Side-chain swaps in a nanobody against a gamma-glutamylcyclotransferase

The target is a glutathione-specific gamma-glutamylcyclotransferase from Rhodobacterales: MTAWFFGYGSLVNRATHSYPQAQRARLHNWRRVWVRTAMREVVFLSIHPAPDHEIDGLIAAVPNANWTALDARETGYDRVKVTNDVENDVDASHIAAYRVTPEMQREAGKHFILLSYLDTVAQGFREEFGPAGVEAFFATTDGWDAPVFDDRGSPRYPRACDTTHAENVQVDRLLAQVQ

The binder is a nanobody that starts as: QVQLVESGGALVQPGGSLRLSCAASGFTVSSAFMQWYRQAPGKEREWVAAIFSITDDDTYEDSVKGRFTISRDDARNTVYLQMNSLKPEDTAVYYCAAHLYLKFDDALGGDGRDHWGQGTQVTVSS

Folding the sequences together gives this model.
Amino acid sequence: MTAWFFGYGSLVNRATHSYPQAQRARLHNWRRVWVRTAMREVVFLSIHPAPDHEIDGLIAAVPNANWTALDARETGYDRVKVTNDVENDVDASHIAAYRVTPEMQREAGKHFILLSYLDTVAQGFREEFGPAGVEAFFATTDGWDAPVFDDRGSPRYPRACDTTHAENVQVDRLLAQVQ
Amino acid sequence: QVQLVESGGALVQPGGSLRLSCAASGFTVSSAFMQWYRQAPGKEREWVAAIFSITDDDTYEDSVKGRFTISRDDARNTVYLQMNSLKPEDTAVYYCAAHLYLKFDDALGGDGRDHWGQGTQVTVSS
């Protein structure tokens, strides 16, 4: 039995992990959303049900269905089965995505988007789907009212990747449109 | 080498006040997301309050809003929880917690490290 994850955030960036057989995919009936939690001062990127909507992402195999390392990476998230909602080119028997645990969510707070995280996510979408893919990421994500903390000079996100000037300019332009 | 040491827990009457302290070593409290949690007997640990590392903004669990205040003293490298109008349901072991963002956390693959203190007992009883 081959288990797969569907990534919609940092997992889309192949520089952040080494899971095999990674390829583009689409998740139907969901949208991305920034959520506040008690656990962290940064907002988490998550998904919420959105009938007749879709988001792009990446699927990759989870060898031997050993979720231990990925579950540790996704502290604060629940694994949810999305097998029937994922449009893909593989014959997967089980596909899961990570969604922030509802009990962890908070409605209010001064939580912020960490720019080094957003840069890393955007880089993944640009690599997989081109510059238009980054535009689609912004258009299919909700919750942009959270303020942004610019930590590019000293990235706080542990998996932050080096970004090019062109990548940063695109993120800045799109971020200005949604803030 | 990171340590968090809570103090100030005591037995107090309903309506009373206490100030908890969390002395930190091995890092600067202003560089971390500092939080208070509590755990009542037989219950899960619950979040109480936090102070943001980048701003001095504070946030609170709904049941303590207006009664509890978190604050930070950078000179003493200490975080406080001022608890006013205490109720019997505030009885718990109170834990200080810190989340330290690490640029490269290769050992665990997480988004940083969480550190906890040993806890201090607060008992609100007539």
């Amino acid at each position: 039995m081959t288990a797969w994850f569907f990534g919609y955030g940092s997992l889309v960036n192949r520089a952040t992990h080494s899971y095999p057989q990674a390829q583009r995919a689409r998740l139907h009936n969901w949208r991305r959303v920034w959520v506040r939690t008690a656990m962290r001062e940064v907002v988490f990127l998550s998904i919420h049900p959105a009938p007749d909507h879709e988001i792009d992402g990446l699927i990759a195999a989870v060898p031997n269905a050993n979720w231990t390392a990925l579950d540790a990476r996704e502290t604060g998230y629940d694994r949810v089965k999305v097998t029937n909602d994922v449009e893909n080119d593989v014959d997967a028997s089980h596909i899961a995505a990570y969604r922030v645990t509802p009990e962890m969510q908070r409605e209010a707070g001064k939580h912020f988007i960490l720019l080094s995280y957003l840069d890393t996510v955007a880089q993944g979408f640009r690599e997989e789907f081109g510059p238009a893919g980054v535009e689609a990421f912004f258009a299919t994500t909700d919750g942009w009212d959270a303020p942004v903390f610019d930590d590019r000079g000293s990235p706080r996100y542990p998996r932050a990747c080096d970004t090019t000037h062109a990548e940063n300019v695109q993120v800045d332009r799109l971020l200005a449109q949604v803030q | 080498q990171v340590q968090l040491v809570e103090s100030g827990g005591a037995l107090v009457q309903p309506g009373g006040s206490l100030r908890l302290s969390c002395a930190a070593s091995g890092f600067t409290v202003s560089s971390a997301f500092m939080q208070w949690y509590r755990q009542a007997p037989g219950k899960e640990r619950e979040w109480v309050a936090a102070i943001f590392s980048i701003t001095d903004d504070d946030t609170y669990e709904d049941s303590v809003k207006g009664r509890f205040t978190i604050s930070r003293d950078d000179a003493r490298n200490t975080v406080y929880l001022q608890m006013n109008s205490l109720k019997p349901e505030d009885t718990a072991v109170y834990y200080c917690a810190a989340h330290l963002y690490l640029k490269f956390d290769d050992a665990l693959g997480g988004d940083g490290r969480d550190h906890w203190g040993q806890g201090t007992q607060v008992t609100v009883s007539s």

The starting design sits mainly on target loops: A38 to E41, K110 to F112, and R156 to R159. These mix charged side chains, many of them basic, with hydrophobic ones such as M39 and F112. Residues are numbered sequentially along each chain, without an antibody numbering scheme. All structures and effects on binding described here are computed, and none has been measured.

1. The first mutant combines I54T in CDR2 with G109Y in CDR3. I54 rests against the target's F112, F149 and R156, while the backbone of G109 hydrogen-bonds to target R159. Predicted affinity decreases sharply, and the starting design is kept. The mutant cannot be placed reliably on the target. Threonine may give up hydrophobic contact, or tyrosine may not fit where glycine does.

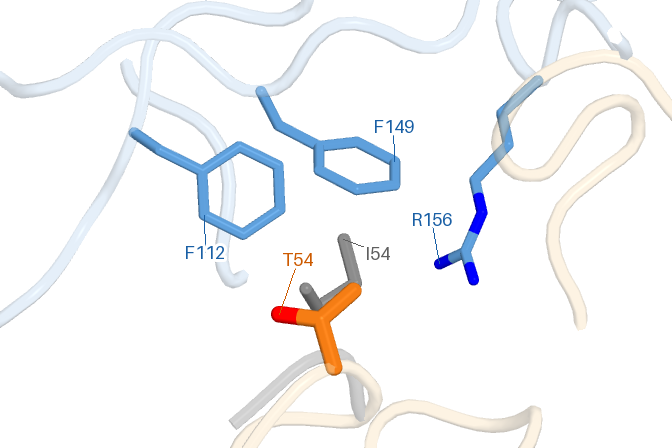
I54T, with the mutant laid onto the earlier pose, showing the old side chain in gray, the new one in orange and target F112, F149 and R156 in blue. Each close-up shows one of several predicted models, with close polar atoms joined by dashes; the discussion ignores those that don't recur across predictions.

2. Q35W and L102Y enlarge two lightly engaged residues: Q35 in CDR1 grazes target A38 and M39, and L102 in CDR3 grazes target R156 and P158. The pair is expected to hurt and is dropped. No dependable binding mode emerges, possibly because one of the rings lacks room.

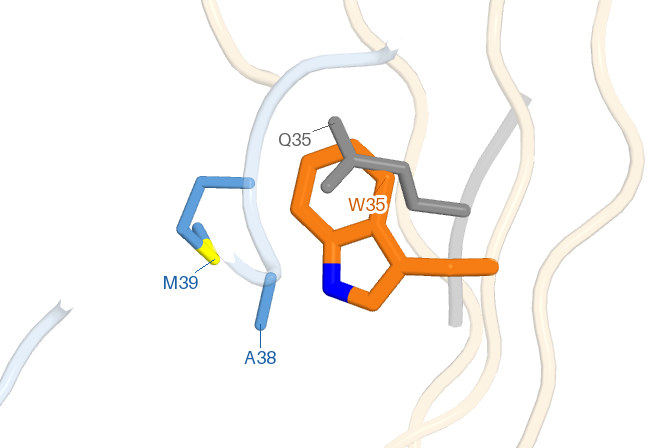
Q35W beside target A38 and M39.

3. D57E lengthens a CDR2 acid that lies against target K110. Predicted affinity decreases, so aspartate stays. The charge is unchanged and the mutant's placement is uncertain, which leaves the loss unexplained.

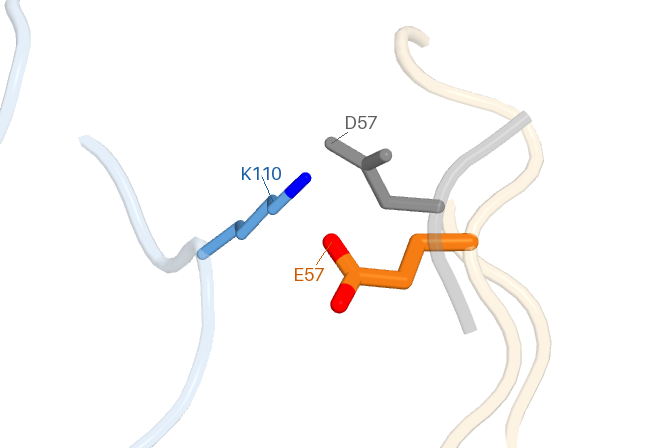
D57E next to target K110.

4. R113N removes a positive charge from a CDR3 position with no lasting target contact. Predicted affinity is about the same, and the swap is not kept. Asparagine also stays clear of the target. The binder shifts and its D111 loses a salt bridge to target R40, apparently at little net cost.

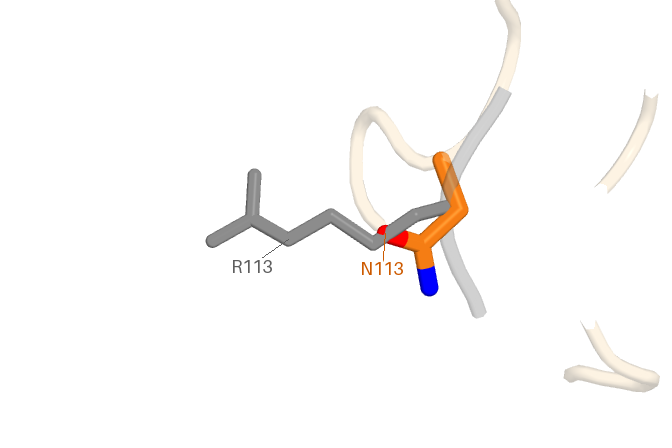
R113N, with no target residue near enough to draw.

5. Y101R and L102V alter neighbors in CDR3. Y101 lies against target E41 and R156, and L102 just reaches target R156 and P158. Together the swaps lower predicted affinity, leaving the starting design in place. There is no trustworthy pose to inspect, but an arginine near target R156 could be repelled, and both swaps remove nonpolar surface.

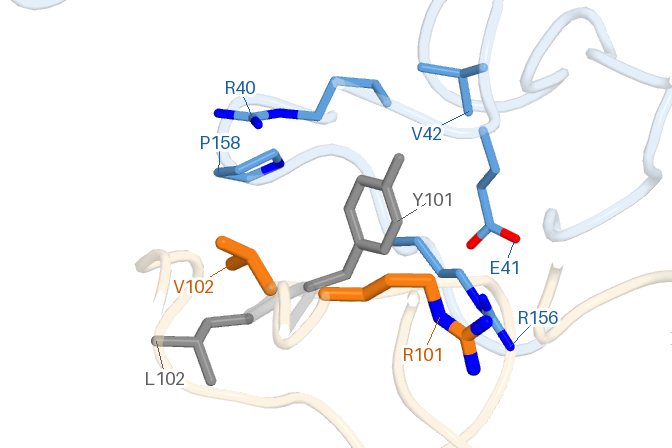
Y101R and L102V laid onto the earlier pose, with target R40, E41, V42, R156 and P158.

6. D58T changes a CDR2 residue with no persistent contact, and K103F replaces a CDR3 lysine that skims target P155, Y157 and P158. Predicted affinity increases greatly, making this the best design so far. F103 nestles among target V42, F44, L114, Y117, Y157 and P158, while T58 only brushes target K110. The binder also shifts, giving up some contacts while its Q35 gains a hydrogen bond to the backbone of target A38. An aromatic ring in a hydrophobic pocket is the likely benefit, though neither swap is tested alone.

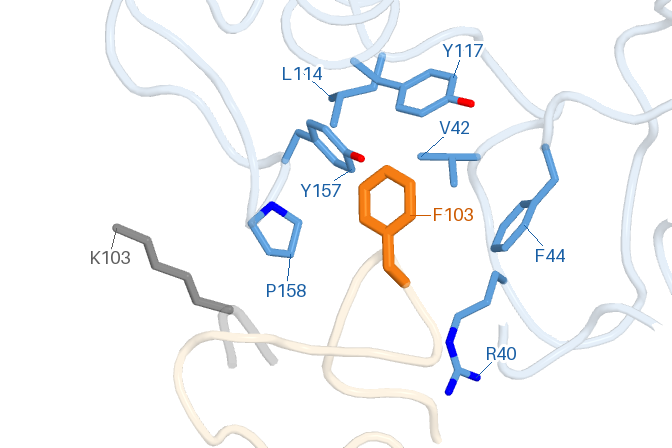
K103F, with the old binder laid onto the new pose, among target V42, F44, L114, Y117, Y157 and P158.

7. Next come I54W and L102D. In the new pose, I54 touches target F112 and F149 and hydrogen-bonds through its backbone to target E41, while L102 sits against target E41, V42, L114 and R156. The mutant is expected to bind more weakly and is set aside. W54 finds contacts with target K110, F112 and P147, but D102 brings a negative charge close to target E41. Repulsion and lost leucine packing plausibly outweigh anything the tryptophan adds.

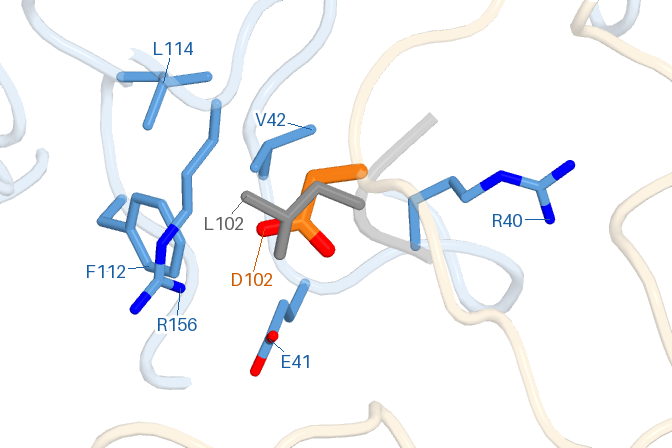
L102D amid target R40, E41, V42, F112, L114 and R156.

8. T59I and D105F make two positions hydrophobic. T59 in CDR2 touches target K110, and D105 in CDR3 leans on target R73 and forms a salt bridge with target R159. Predicted affinity hardly moves, and neither swap is carried forward. I59 meets target G109, while F105 makes only glancing contact with target A72, R73, T75 and R159. New nonpolar contact may offset the missing salt bridge.

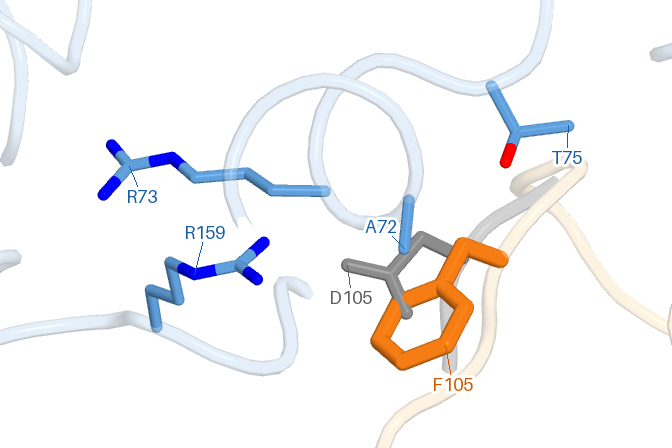
D105F near target A72, R73, T75 and R159.

9. F52M and F104S each remove a ring. F52 in CDR2 contacts target E41, K110 and H111, and F104 in CDR3 is surrounded by target M39, R40, F44, T75, G76 and M104. The result is a large decrease in predicted affinity, so both rings stay. M52 keeps the same partners, whereas S104 manages only a hydrogen bond to target R40 and contact with target T75. Binder F103 also loses target F44. The space vacated at 104 is the likelier cause.

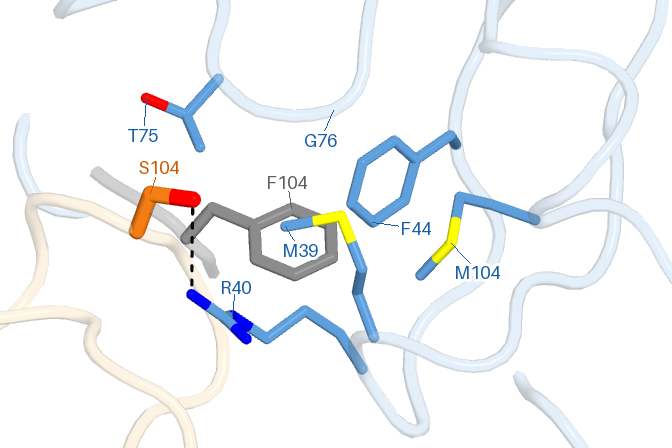
F104S with target M39, R40, F44, T75, G76 and M104.

10. H99S shrinks a CDR3 residue that presses on target M39 and hydrogen-bonds to both the M39 backbone and target R40. This swap is expected to help, and it joins the best design so far. Serine keeps both hydrogen bonds without pressing on M39, suggesting that a small polar group does the same job with less crowding.

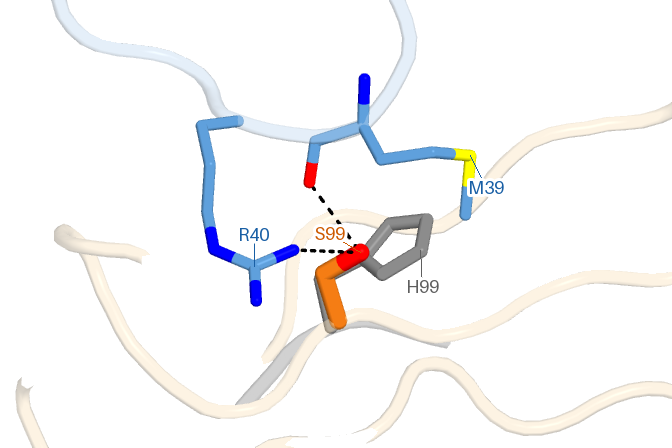
H99S beside target M39 and R40.

11. I54L and D56G both fall in CDR2, where I54 contacts target F112 and F149 and D56 has no steady partner. Predicted affinity increases, and both swaps are adopted. L54 lies on the same two rings, with a backbone hydrogen bond to target E41 that isoleucine also makes in some models, and G56 remains out of contact. Leucine may fit better, or glycine may ease the loop's turn; the two effects cannot be separated.

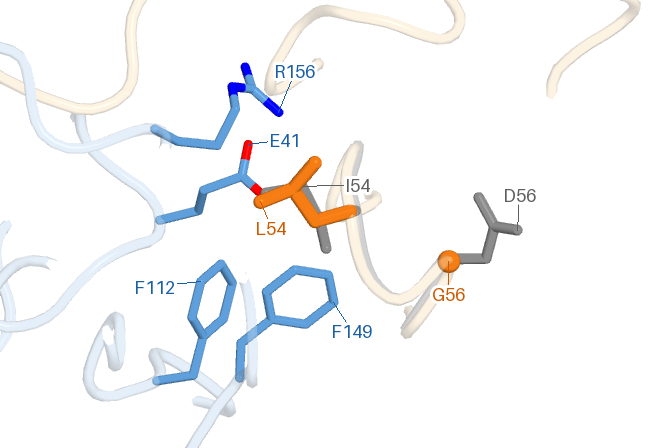
I54L and D56G with target E41, F112, F149 and R156.

12. T58E adds an acid where threonine brushes target K110, and D105L removes the acid that touches target R73 and pairs with target R159. Predicted affinity falls, and the mutant is discarded. E58 finds no stable partner, and L105 only skims target A72, R73, P158 and R159. The lost salt bridge may contribute, but mutant 8 loses it without a net penalty, so it is unlikely to be the whole explanation.

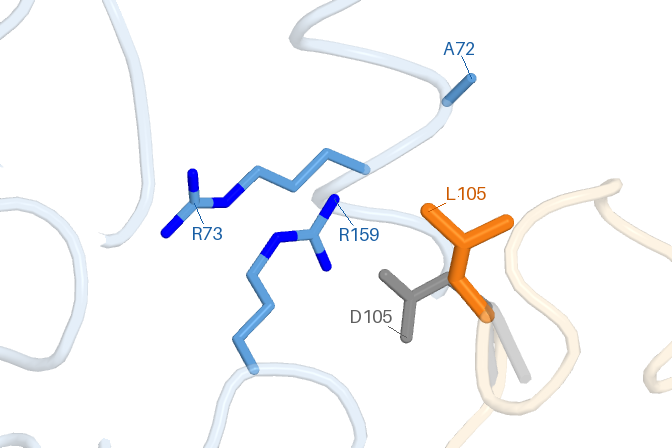
D105L near target A72, R73 and R159.

13. F33K is paired with D106M. F33 in CDR1 covers target M39, R40 and E41, and D106 in CDR3 rests on target P158. These swaps are expected to hurt badly and are not kept. The modelled complex becomes unreliable. Trading a ring for a positive charge beside target R40 is a plausible cause, although D106M may share the blame.

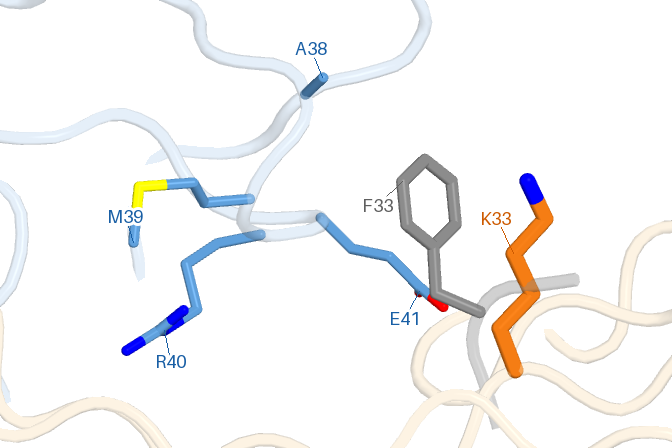
F33K alongside target A38, M39, R40 and E41.

14. L102K and F104D put charges on either side of binder F103. L102 contacts target E41, V42, L114 and R156, and F104 now contacts target T37, R40, F44, T75, G76 and M104. Predicted affinity drops steeply, so the best design so far stands. In a shifted pose, K102 barely reaches target R156, D104 grazes target Y157 and P158, and F103 loses target F44 and Y117. This stretch probably needs to be hydrophobic to stay seated.

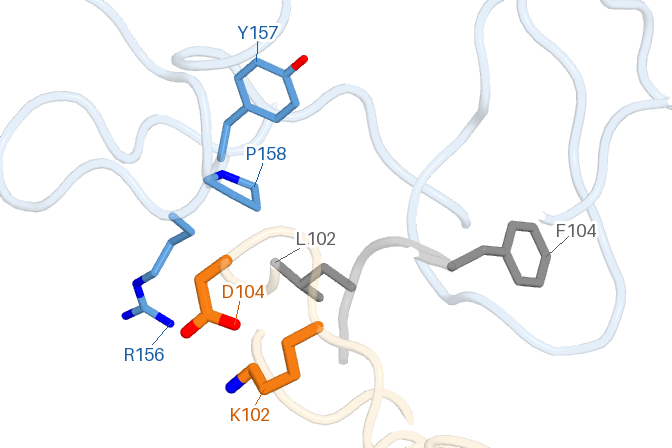
F104D and L102K, with the old binder laid onto the new pose, near target R156, Y157 and P158.

15. F103Y adds a hydroxyl to the ring in the hydrophobic pocket, and G112D replaces a CDR3 glycine whose backbone hydrogen-bonds to target R40. Predicted affinity is essentially unchanged, and the swaps are left out. Y103 keeps every pocket partner except target Y117, while D112 loses the hydrogen bond and only brushes R40. The pocket seems to accept either ring.

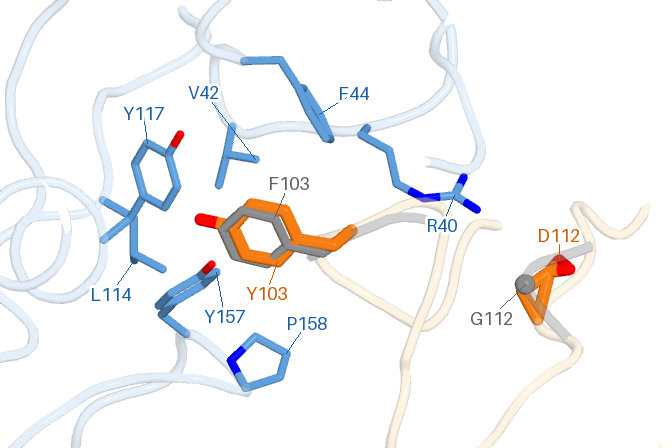
F103Y and G112D with target R40, V42, F44, L114, Y117, Y157 and P158.

16. F52V trims a side chain that lies against target E41, K110, H111 and F112. The swap is expected to be roughly neutral, and phenylalanine is retained. Valine still touches E41 and F112, while binder L54 gains packing against target E41 and binder D57 forms a salt bridge with target K110. These adjustments may make up for the missing ring.

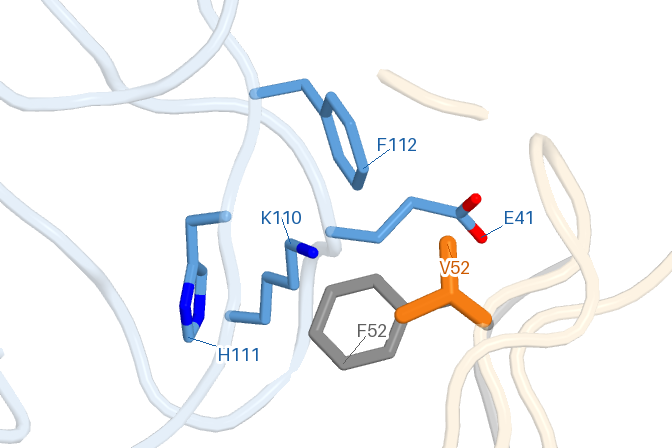
F52V beside target E41, K110, H111 and F112.

17. L54V and L102R replace two leucines, the first lying on target F112 and F149 and the second on target E41, V42, L114 and R156. Predicted affinity decreases greatly, and both leucines stay. No convincing pose is found. Arginine may be too long or be repelled by target R156, and valine may be too short to reach the two rings.

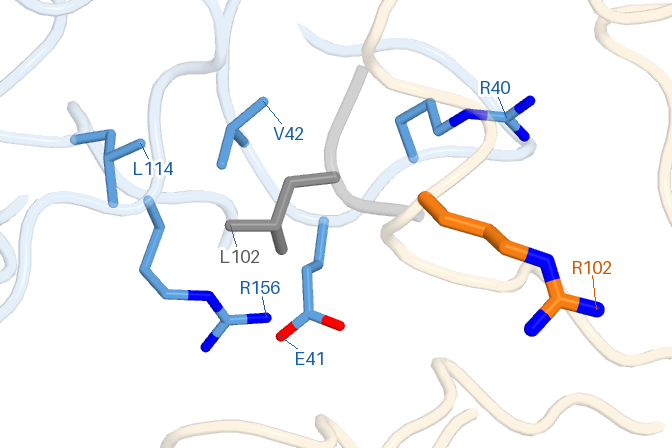
L102R laid onto the earlier pose, with target R40, E41, V42, L114 and R156.

The best design overall is mutant 11, which carries I54L, D56G, D58T, H99S and K103F. Its interface is modelled with confidence, and its predicted affinity is far above that of the start.

Its sequence is: QVQLVESGGALVQPGGSLRLSCAASGFTVSSAFMQWYRQAPGKEREWVAAIFSLTGDTTYEDSVKGRFTISRDDARNTVYLQMNSLKPEDTAVYYCAASLYLFFDDALGGDGRDHWGQGTQVTVSS

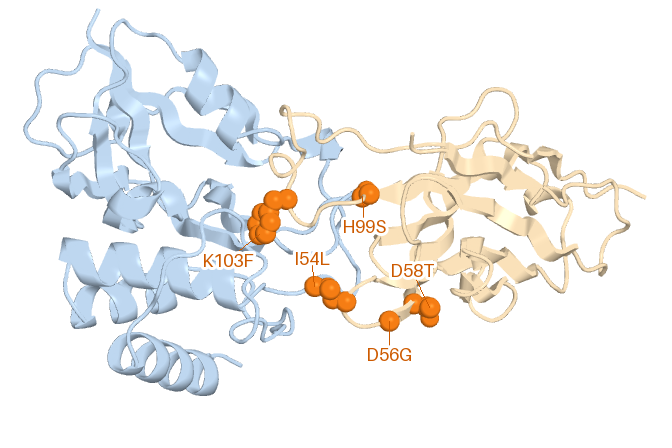
The final complex, with the target in pale blue, the binder in pale orange and side chains that differ from the start as orange spheres.

Against this target, the predictions favor a hydrophobic stretch of CDR3: leucine at 102, an aromatic ring at 103 for the pocket lined by target V42, F44, L114 and Y157, and phenylalanine at 104 against target F44, T75 and M104. Around it, they favor a small hydrogen-bonding residue at binder position 99, the F33 ring over target M39 to E41, and leucine at 54 against target F112 and F149, accompanied by glycine at 56. Binder D105 and D114 pair with target R159 and R40, respectively, although the first bridge appears replaceable. Binder position 52 tolerates a smaller hydrophobic side chain.

The predictions disfavor charge at binder position 102, small polar or acidic residues at 104, lysine at 33, shorter side chains at 54 and glutamate at 57. Only the last of these is tested alone, so the others are inferences from paired swaps.